The target is an LLM class flavin-dependent oxidoreductase from the Terrabacteria group.

Target sequence: MKYGTVLAVGDPRPIPELARAAEAAGWDAIFLADPVWGVAPWVTLAACAAVTGRIRLGTMLTPPSAWRPWRLAAEVATLDNLSGGRAILSVGLGATDAGFEDVGEETDRRVRAQLLDEGLDIITGLWKGQPFSYEGRRYRLTPINFPAPPPPVQQPRVPIWCVGLGAIASRWTGRFATTGCCRMCSAMG

Starting binder sequence: SGMTPEEFQDFVDDLQEVMPPEDISLGTDEDGKLRQPLIDISDEDVDPVNLEIDEEDNSVNILNAKTGELLAKLPLLLPYSIIIRF

In silico complex, binder last:
Amino acid sequence: MKYGTVLAVGDPRPIPELARAAEAAGWDAIFLADPVWGVAPWVTLAACAAVTGRIRLGTMLTPPSAWRPWRLAAEVATLDNLSGGRAILSVGLGATDAGFEDVGEETDRRVRAQLLDEGLDIITGLWKGQPFSYEGRRYRLTPINFPAPPPPVQQPRVPIWCVGLGAIASRWTGRFATTGCCRMCSAMG
Amino acid sequence: SGMTPEEFQDFVDDLQEVMPPEDISLGTDEDGKLRQPLIDISDEDVDPVNLEIDEEDNSVNILNAKTGELLAKLPLLLPYSIIIRF
């Protein structure tokens, strides 16, 4: 079994040294929050990658509904390349009062689950290569064939963890619980 | 700087809203106050854990809840944090 720690700190400046200290202390991973508004996790994780060599670097958790999928796909691929294959993407819907309404993000849990499902299809599709196109309820992408960042280096892919499935299953068994999210697709033990 | 106890309790409450109760183990200090909840992301077929804060060396002991076996002992970096088992 492996153990990670969440660095829930409101100031990005101490976080890279905390990541270095976590690695030296024997932790297997550090995780940052991915709030609608707050300390930007992917920028901060890139700084952590620069001062660590082994520790895994991820979010807990990213709501894909608050991201453009192609932007999130690029953030994770870039971190995975910078870190030599240490990125972890954990996804979920986020808490009910996580500030989505305040900034005009989608608040309906069922719509957010659809955005999550289609978002993961686009993210994993873009990581596989170009040209890439997509037709769904929430997203429509014409073929993308302009220059792309290097794909993630991890095989079979960057681990994607689905968090909060029980909460969704307890209220409404949407497609979120069974589509696009697979713990077995994570080669992470 | 890290979270206040009140900010941490709000964060734990938000986490409990989105996670099944069985995937969360609560870590407490010697006075029974919440410090180090654990989320279990592991696949399956693992025993539940108990967490014990060792305030003498500022570490967390992670114990098999059925057998009492010490599974891990990890130095704490923040007074309030979440542990992920995977």
């Amino acid at each position: 079994m492996k153990y990670g720690t969440v660095l829930a700190v409101g100031d990005p400046r101490p976080i890279p040294e905390l990541a270095r200290a976590a690695e030296a202390a024997g932790w297997d991973a550090i995780f940052l929050a991915d709030p609608v508004w707050g300390v930007a996790p992917w920028v901060t994780l890139a700084a952590c990658a620069a001062v660590t060599g082994r520790i895994r670097l991820g979010t807990m958790l990213t709501p894909p509904s608050a991201w453009r999928p192609w932007r999130l796909a690029a953030e994770v691929a870039t971190l995975d390349n910078l870190s030599g294959g240490r990125a972890i993407l954990s996804v979920g819907l986020g808490a009910t009062d996580a500030g989505f309404e305040d900034v005009g993000e989608e608040t309906d849990r069922r719509v957010r689950a659809q955005l999550l499902d289609e978002g993961l299809d686009i993210i994993t599709g873009l990581w596989k290569g170009q040209p890439f196109s997509y037709e769904g309820r929430r997203y429509r992408l014409t073929p993308i064939n302009f220059p792309a960042p290097p794909p993630p280096v991890q095989q079979p892919r960057v681990p994607i963890w689905c968090v909060g499935l029980g909460a969704i299953a307890s209220r409404w068994t949407g497609r979120f619980a069974t589509t696009g999210c697979c713990r077995m697709c994570s080669a992470m033990g | 700087s890290g979270m206040t106890p009140e900010e941490f309790q709000d964060f734990v409450d938000d986490l409990q809203e989105v996670m099944p109760p069985e995937d969360i183990s609560l870590g407490t200090d010697e006075d029974g106050k919440l410090r180090q909840p654990l989320i279990d992301i592991s696949d399956e077929d693992v025993d539940p854990v108990n967490l014990e804060i060792d305030e003498e060396d500022n570490s967390v002991n992670i114990l098999n809840a059925k057998t009492g076996e010490l599974l891990a002992k990890l130095p704490l970096l923040l007074p309030y944090s979440i542990i992920i088992r995977f």

All structures and effects described here are computational predictions, and binding was never measured.

## Mutant 1: S25A

S25A, in the binder's first strand, leaves predicted binding essentially unchanged. Neither serine nor alanine keeps a contact with the target, so removing the hydroxyl costs no interface bond, although the binder settles differently. The starting design remains the parent.

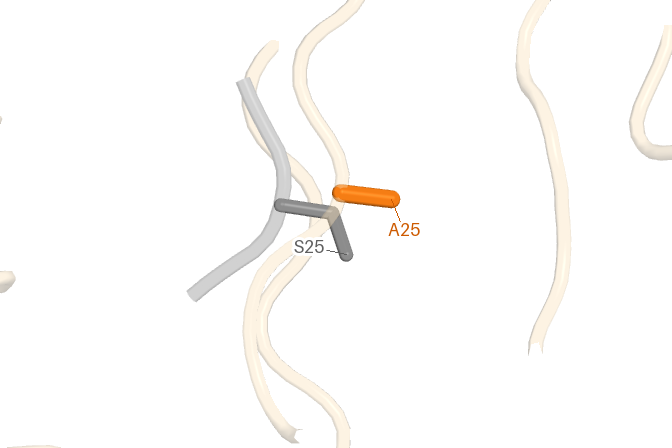
S25A, with no target residue near enough to draw; close-ups show old side chains in gray, new ones in orange and target residues in blue. In every panel, a dashed line is a polar contact in that particular model; the text counts only contacts that most of the models share.

## Mutant 2: P5Q, S25A, K33I, D40N

Together, P5Q, S25A, K33I and D40N are predicted to boost binding. Only N40, which replaces an acid with a neutral amide in strand 2, reaches the target, grazing M1. Elsewhere, binder V18 gains target L165 and binder L77 gains target W27, while binder F86 loses target D28. The benefit may be indirect, and no single mutation can be credited; S25A alone is neutral. This mutant becomes the parent.

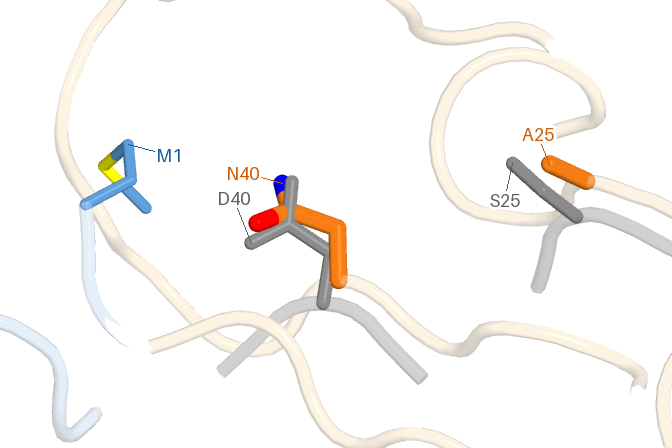
D40N and S25A, shown with target M1.

## Mutant 3: D43N, E44I, L74F, F86P

The combination of D43N, E44I, L74F and F86P is predicted to bind far worse. No reliable complex emerges, so only the old contacts offer clues. Binder L74 rests on target Y3, G26 and W27. Binder F86, ending strand 6, forms a backbone hydrogen bond with target K2 and lies against Y3, A29 and W161. Proline lacks both an aromatic ring and a backbone NH, making it a plausible but unproven culprit. The parent stays.

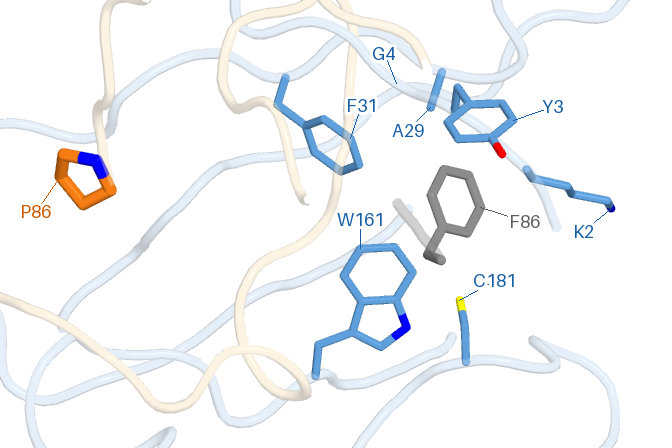
F86P overlaid on the parent's pose, near target K2, Y3, A29, F31 and W161.

## Mutant 4: R85V

With R85V, predicted affinity falls sharply. This strand 6 position still touches target M1 and Y3, but the binder moves: its L38 loses target Y3 and its S42 loses target M1, while its M3 and F11 find target A8. A short side chain branched next to the backbone may seat the strand differently, though the local contacts do not explain so large a loss. The mutation is dropped.

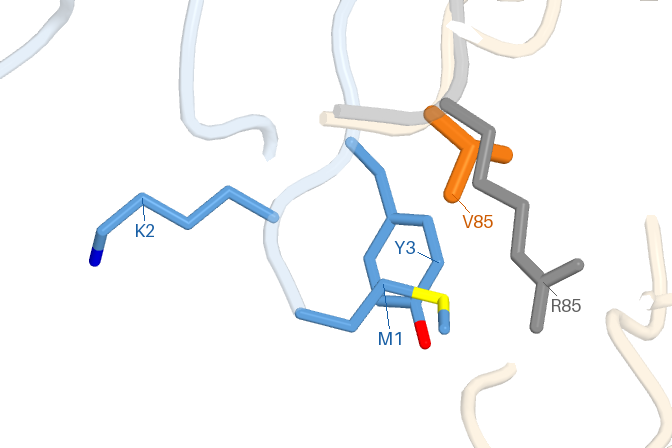
R85V beside target M1, K2 and Y3.

## Mutant 5: S1N, A72S, L77Q, F86V

The mutant carrying S1N, A72S, L77Q and F86V is expected to be a much weaker binder. In a binder loop, L77 covers target A21, A22 and W27, whereas polar glutamine retains only A22. Binder V86 keeps the backbone bond to target K2 and touches M1 and W161, but gives up Y3 and A29. Binder S72 still meets target Y3. Lost hydrophobic coverage at 77 and 86 may explain why the repositioned binder fares poorly. The parent is retained.

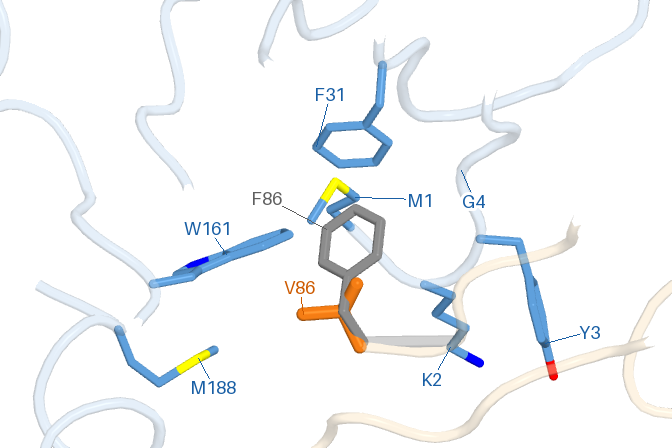
F86V among target M1, K2, Y3, F31 and W161.

## Mutant 6: D43E

D43E makes no appreciable difference to the modelled interaction. Both acids lie against target R183 from a binder loop, which apparently accommodates an extra methylene without profiting from it. The parent keeps D43.

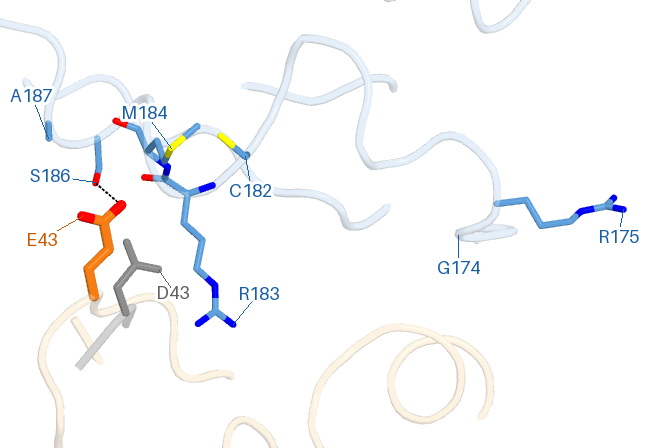
D43E near target C182, R183 and M184.

## Mutant 7: S42M, E44W, I82A, R85M

S42M, E44W, I82A and R85M are jointly predicted to diminish binding. Binder loop residues 42 and 44 both leave target M1; the methionine only brushes target I168, and the tryptophan finds no lasting partner. In strand 6, A82 preserves the backbone bond and contact with target V6, and M85 still meets target M1 and Y3. The binder shifts, separating its L77 from target W27. Poorly buried loop side chains or alanine's smaller surface could be responsible. None of these mutations is kept.

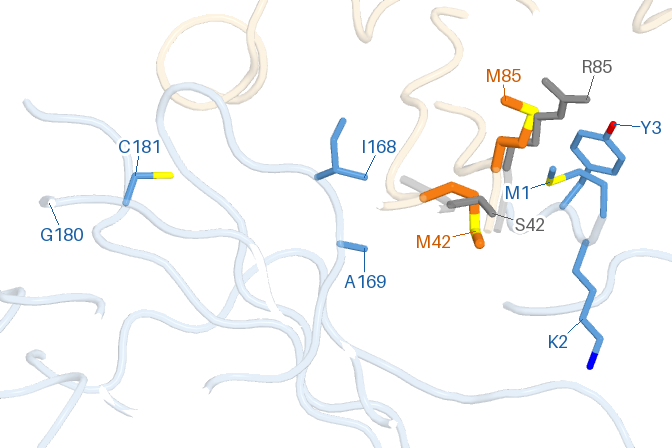
S42M and R85M with target M1, K2, Y3 and I168.

## Mutant 8: L74I

The L74I mutant is predicted to bind about as well as the parent. From strand 5, isoleucine still reaches target Y3 and W27, though no longer G26, and binder V18 loses target L165. Covering the aromatic rings seems to be what counts, and either isomer can do it. Leucine stays.

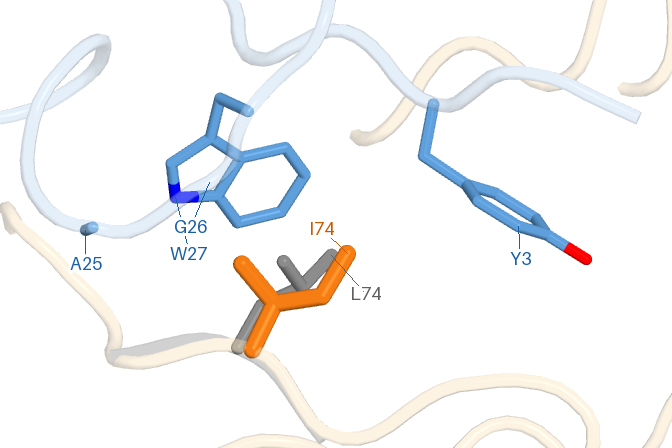
L74I against target Y3, A25, G26 and W27.

## Mutant 9: F11P

With F11P, the modelled interaction gets weaker. Neither residue holds a contact with the target, but the position lies in binder helix 1, where proline cannot donate a helical hydrogen bond. A distorted helix may explain why the binder moves and its L77 loses target W27. The parent keeps F11.

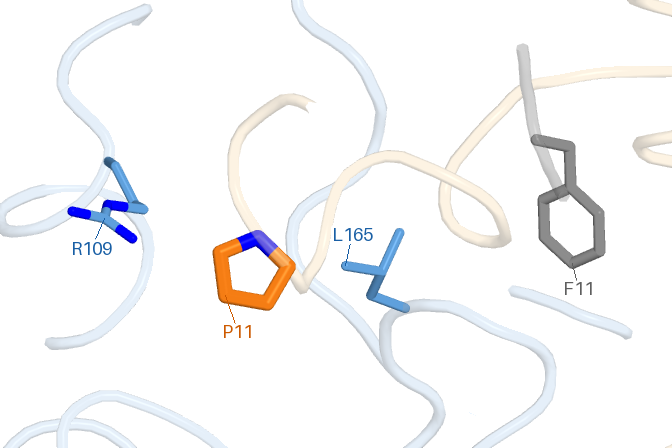
F11P, with the parent overlaid on the new pose, near target R109 and L165.

## Mutant 10: P37V

With P37V, predicted affinity rises. Neither proline nor valine at this strand 2 position engages the target. Binder M3 gains target A8, while binder L77 loses target W27 and binder S81 loses its hydrogen bonds to target T5 and V6. These exchanges do not readily explain the gain. Valine suits a β-strand much better than proline, so it may support the binder's own fold beside L38, which touches target Y3. This mutant becomes the parent.

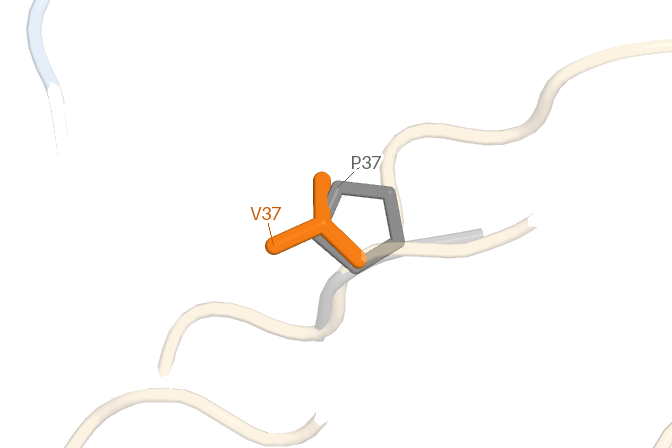
P37V, with no target residue within drawing distance.

## Mutant 11: D43N

D43N leaves predicted affinity about level. In the current parent, loop residue D43 has no persistent target partner. Asparagine touches target C182 and hydrogen-bonds to the backbone of R183 and M184, while binder D23 gains a salt bridge to target R183. Such polar bonds may merely repay the cost of displacing water. The mutation is not carried forward.

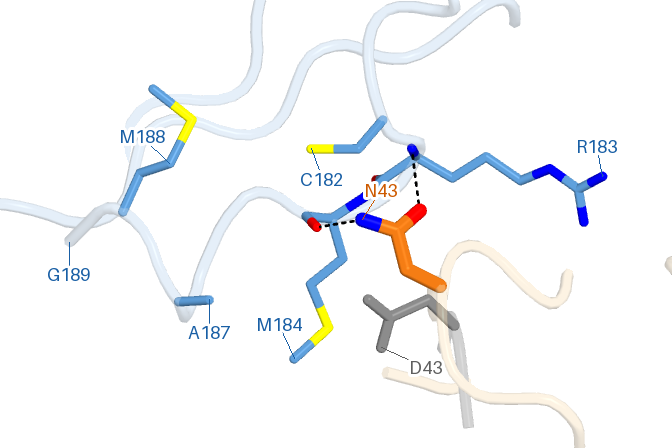
D43N alongside target C182, R183 and M184.

## Mutant 12: L77N, I83V, I84V, R85L

Combining L77N, I83V, I84V and R85L is predicted to diminish binding greatly. Binder N77 lets go of target A21 and A22, and its neighbor L78 loses target L7 and V9. In strand 6, V84 keeps its backbone bond to target G4 and its contacts with F31 and M60, but no longer reaches V6. Binder V83 and L85 retain their partners. Thinner hydrophobic packing around 77 and 84 is a likely cause, and the parent stands.

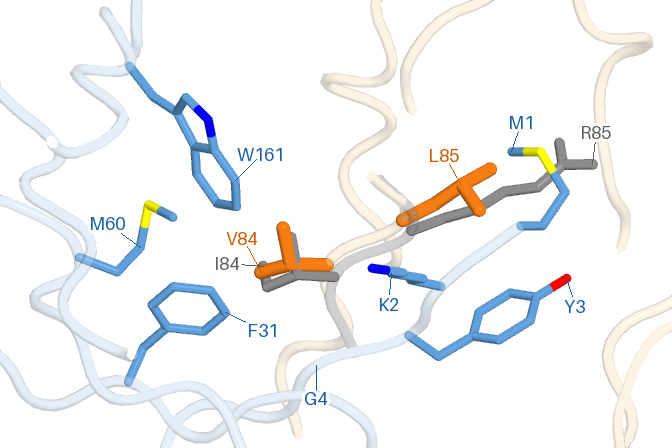
I84V and R85L with target M1, Y3, G4, F31 and M60.

## Mutant 13: V18M, I41A, I84K, F86Y

With V18M, I41A, I84K and F86Y, the modelled interaction gets much weaker. Binder positions 84 and 86 both disengage, losing their backbone bonds to target G4 and K2. In the rearranged complex, binder A41 pairs with target K2 instead, and binder M18 bonds to target G164. Lysine's charge probably suits the nonpolar patch of target V6, F31 and M60 poorly, and tyrosine's hydroxyl may also be hard to bury, but their effects are not separated. The mutant is discarded.

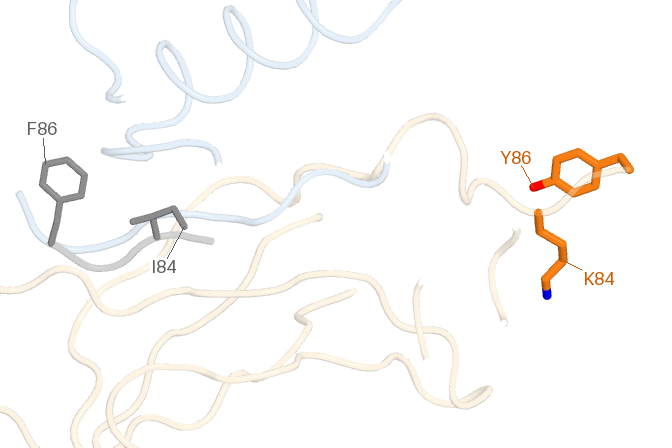
F86Y and I84K, with the parent overlaid on the new pose and no target residue near enough to draw.

## Mutant 14: R85L

R85L alone has little effect on predicted binding. Leucine lies against target M1 and Y3 just as arginine does, so the positive charge appears dispensable. Given the large loss with valine, the position may need a longer side chain that is unbranched at the β-carbon. This result also points toward the other mutations as the trouble in mutant 12. The parent keeps R85.

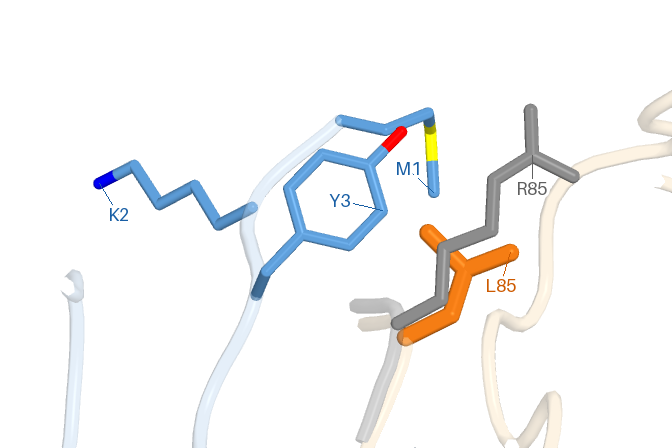
R85L next to target M1, K2 and Y3.

## Mutant 15: E44K

The E44K mutant is expected to bind much like the parent. Either side chain only skims target M1 from the binder loop, suggesting that charge matters little here. The parent is unchanged.

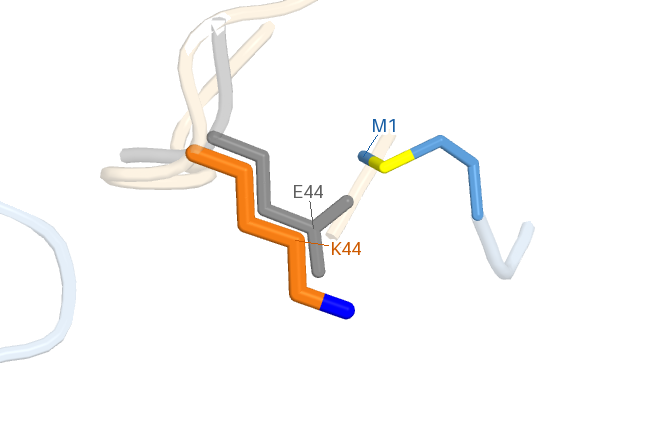
E44K near target M1.

## Mutant 16: S1D, E6D, M19Y, I33E

With S1D, E6D, M19Y and I33E, predicted affinity holds roughly steady. Binder loop residue 19 trades glancing contacts with target G166 and I168 for a hydrogen bond to the backbone of G164. The new acids have no stable target partners, which may be why they are tolerated. As in mutant 11, an added hydrogen bond comes with no net gain, and the parent stays.

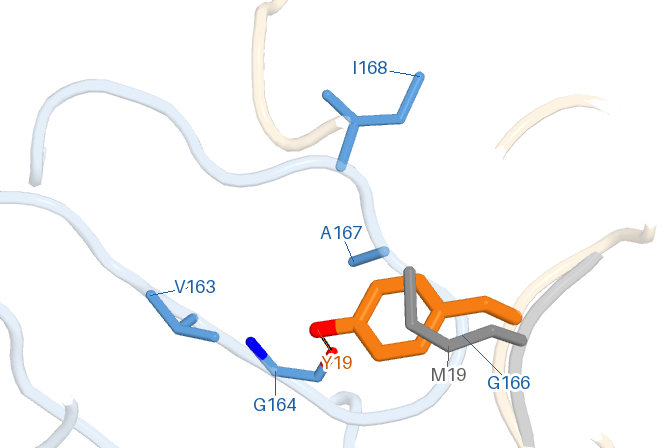
M19Y beside target V163, G164, G166 and I168.

## Mutant 17: V18I

V18I leaves the modelled interaction about as strong as before. In binder helix 1, valine grazes target G166, while isoleucine rests on target A187. This small nonpolar contact seems too peripheral to matter, and valine is retained.

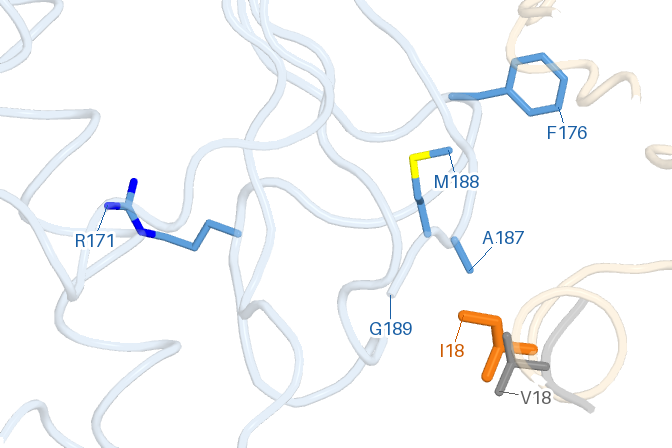
V18I with target R171, F176, A187 and M188.

## Mutant 18: F11S, V18L, L77F, R85D

The mutant with F11S, V18L, L77F and R85D is predicted to bind much worse. The helix 1 positions remain largely out of contact. Binder F77 adds target L7, L18 and W27 to A21 and A22, but binder D85 loses target M1 and keeps only Y3. As the binder shifts, its L74 loses target G26 and its L78 loses target V9. Short, charged aspartate is a plausible liability at 85, although the bulky ring at 77 could also displace its neighbors. The parent is kept.

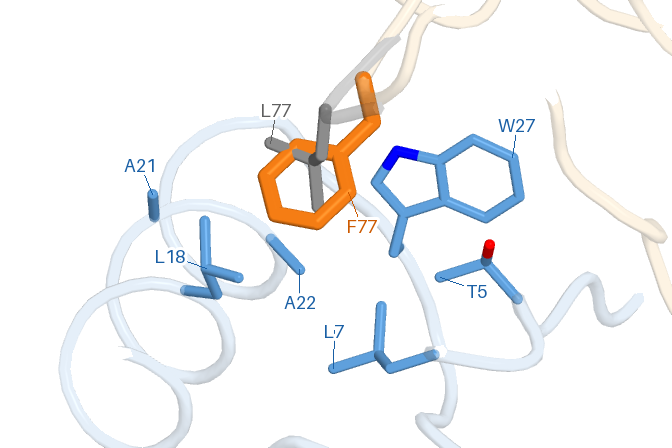
L77F among target L7, L18, A21, A22 and W27.

## What the target favors

The best design is mutant 10, which carries P5Q, S25A, K33I, P37V and D40N and is predicted to bind far better than the starting design.

Final binder sequence: SGMTQEEFQDFVDDLQEVMPPEDIALGTDEDGILRQVLINISDEDVDPVNLEIDEEDNSVNILNAKTGELLAKLPLLLPYSIIIRF

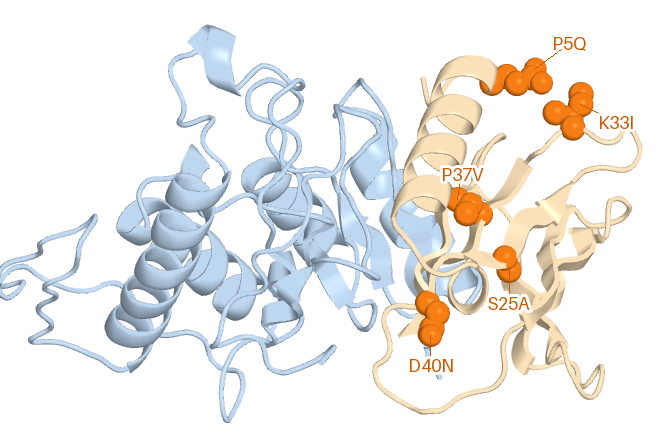
The final complex, with the target in pale blue, the binder in pale orange and side chains that differ from the start as orange spheres.

The predictions favor a binder whose last strand pairs with the target's first, with binder I82, I84 and F86 making backbone hydrogen bonds to target V6, G4 and K2, respectively. Large nonpolar side chains appear to secure this pairing: isoleucine at 84 against target V6, F31 and M60, and phenylalanine at 86 against target Y3, A29, F31 and W161. Binder I83 covers target W27, and position 85 accepts arginine or leucine over target M1 and Y3, but fares badly with valine.

Around this strand, the favored contacts are also hydrophobic. Leucine or isoleucine at binder 74 covers target Y3 and W27, binder L77 meets the target helix at A21 and A22, binder L78 meets target L7 and V9, and binder I41 meets target W161 and I168.

The predictions disfavor mutants with polar residues at 77, shorter or charged residues at 84, aspartate at 85 or replacements for F86, although this evidence comes from combined mutations. Proline at 11 in helix 1 is unfavorable even alone. New polar bonds at the edge of the interface bring little. The predicted gains come from positions that scarcely touch the target, which suggests preserving the hydrophobic strand interface while giving the supporting fold residues that suit its structure, such as valine in place of proline at 37.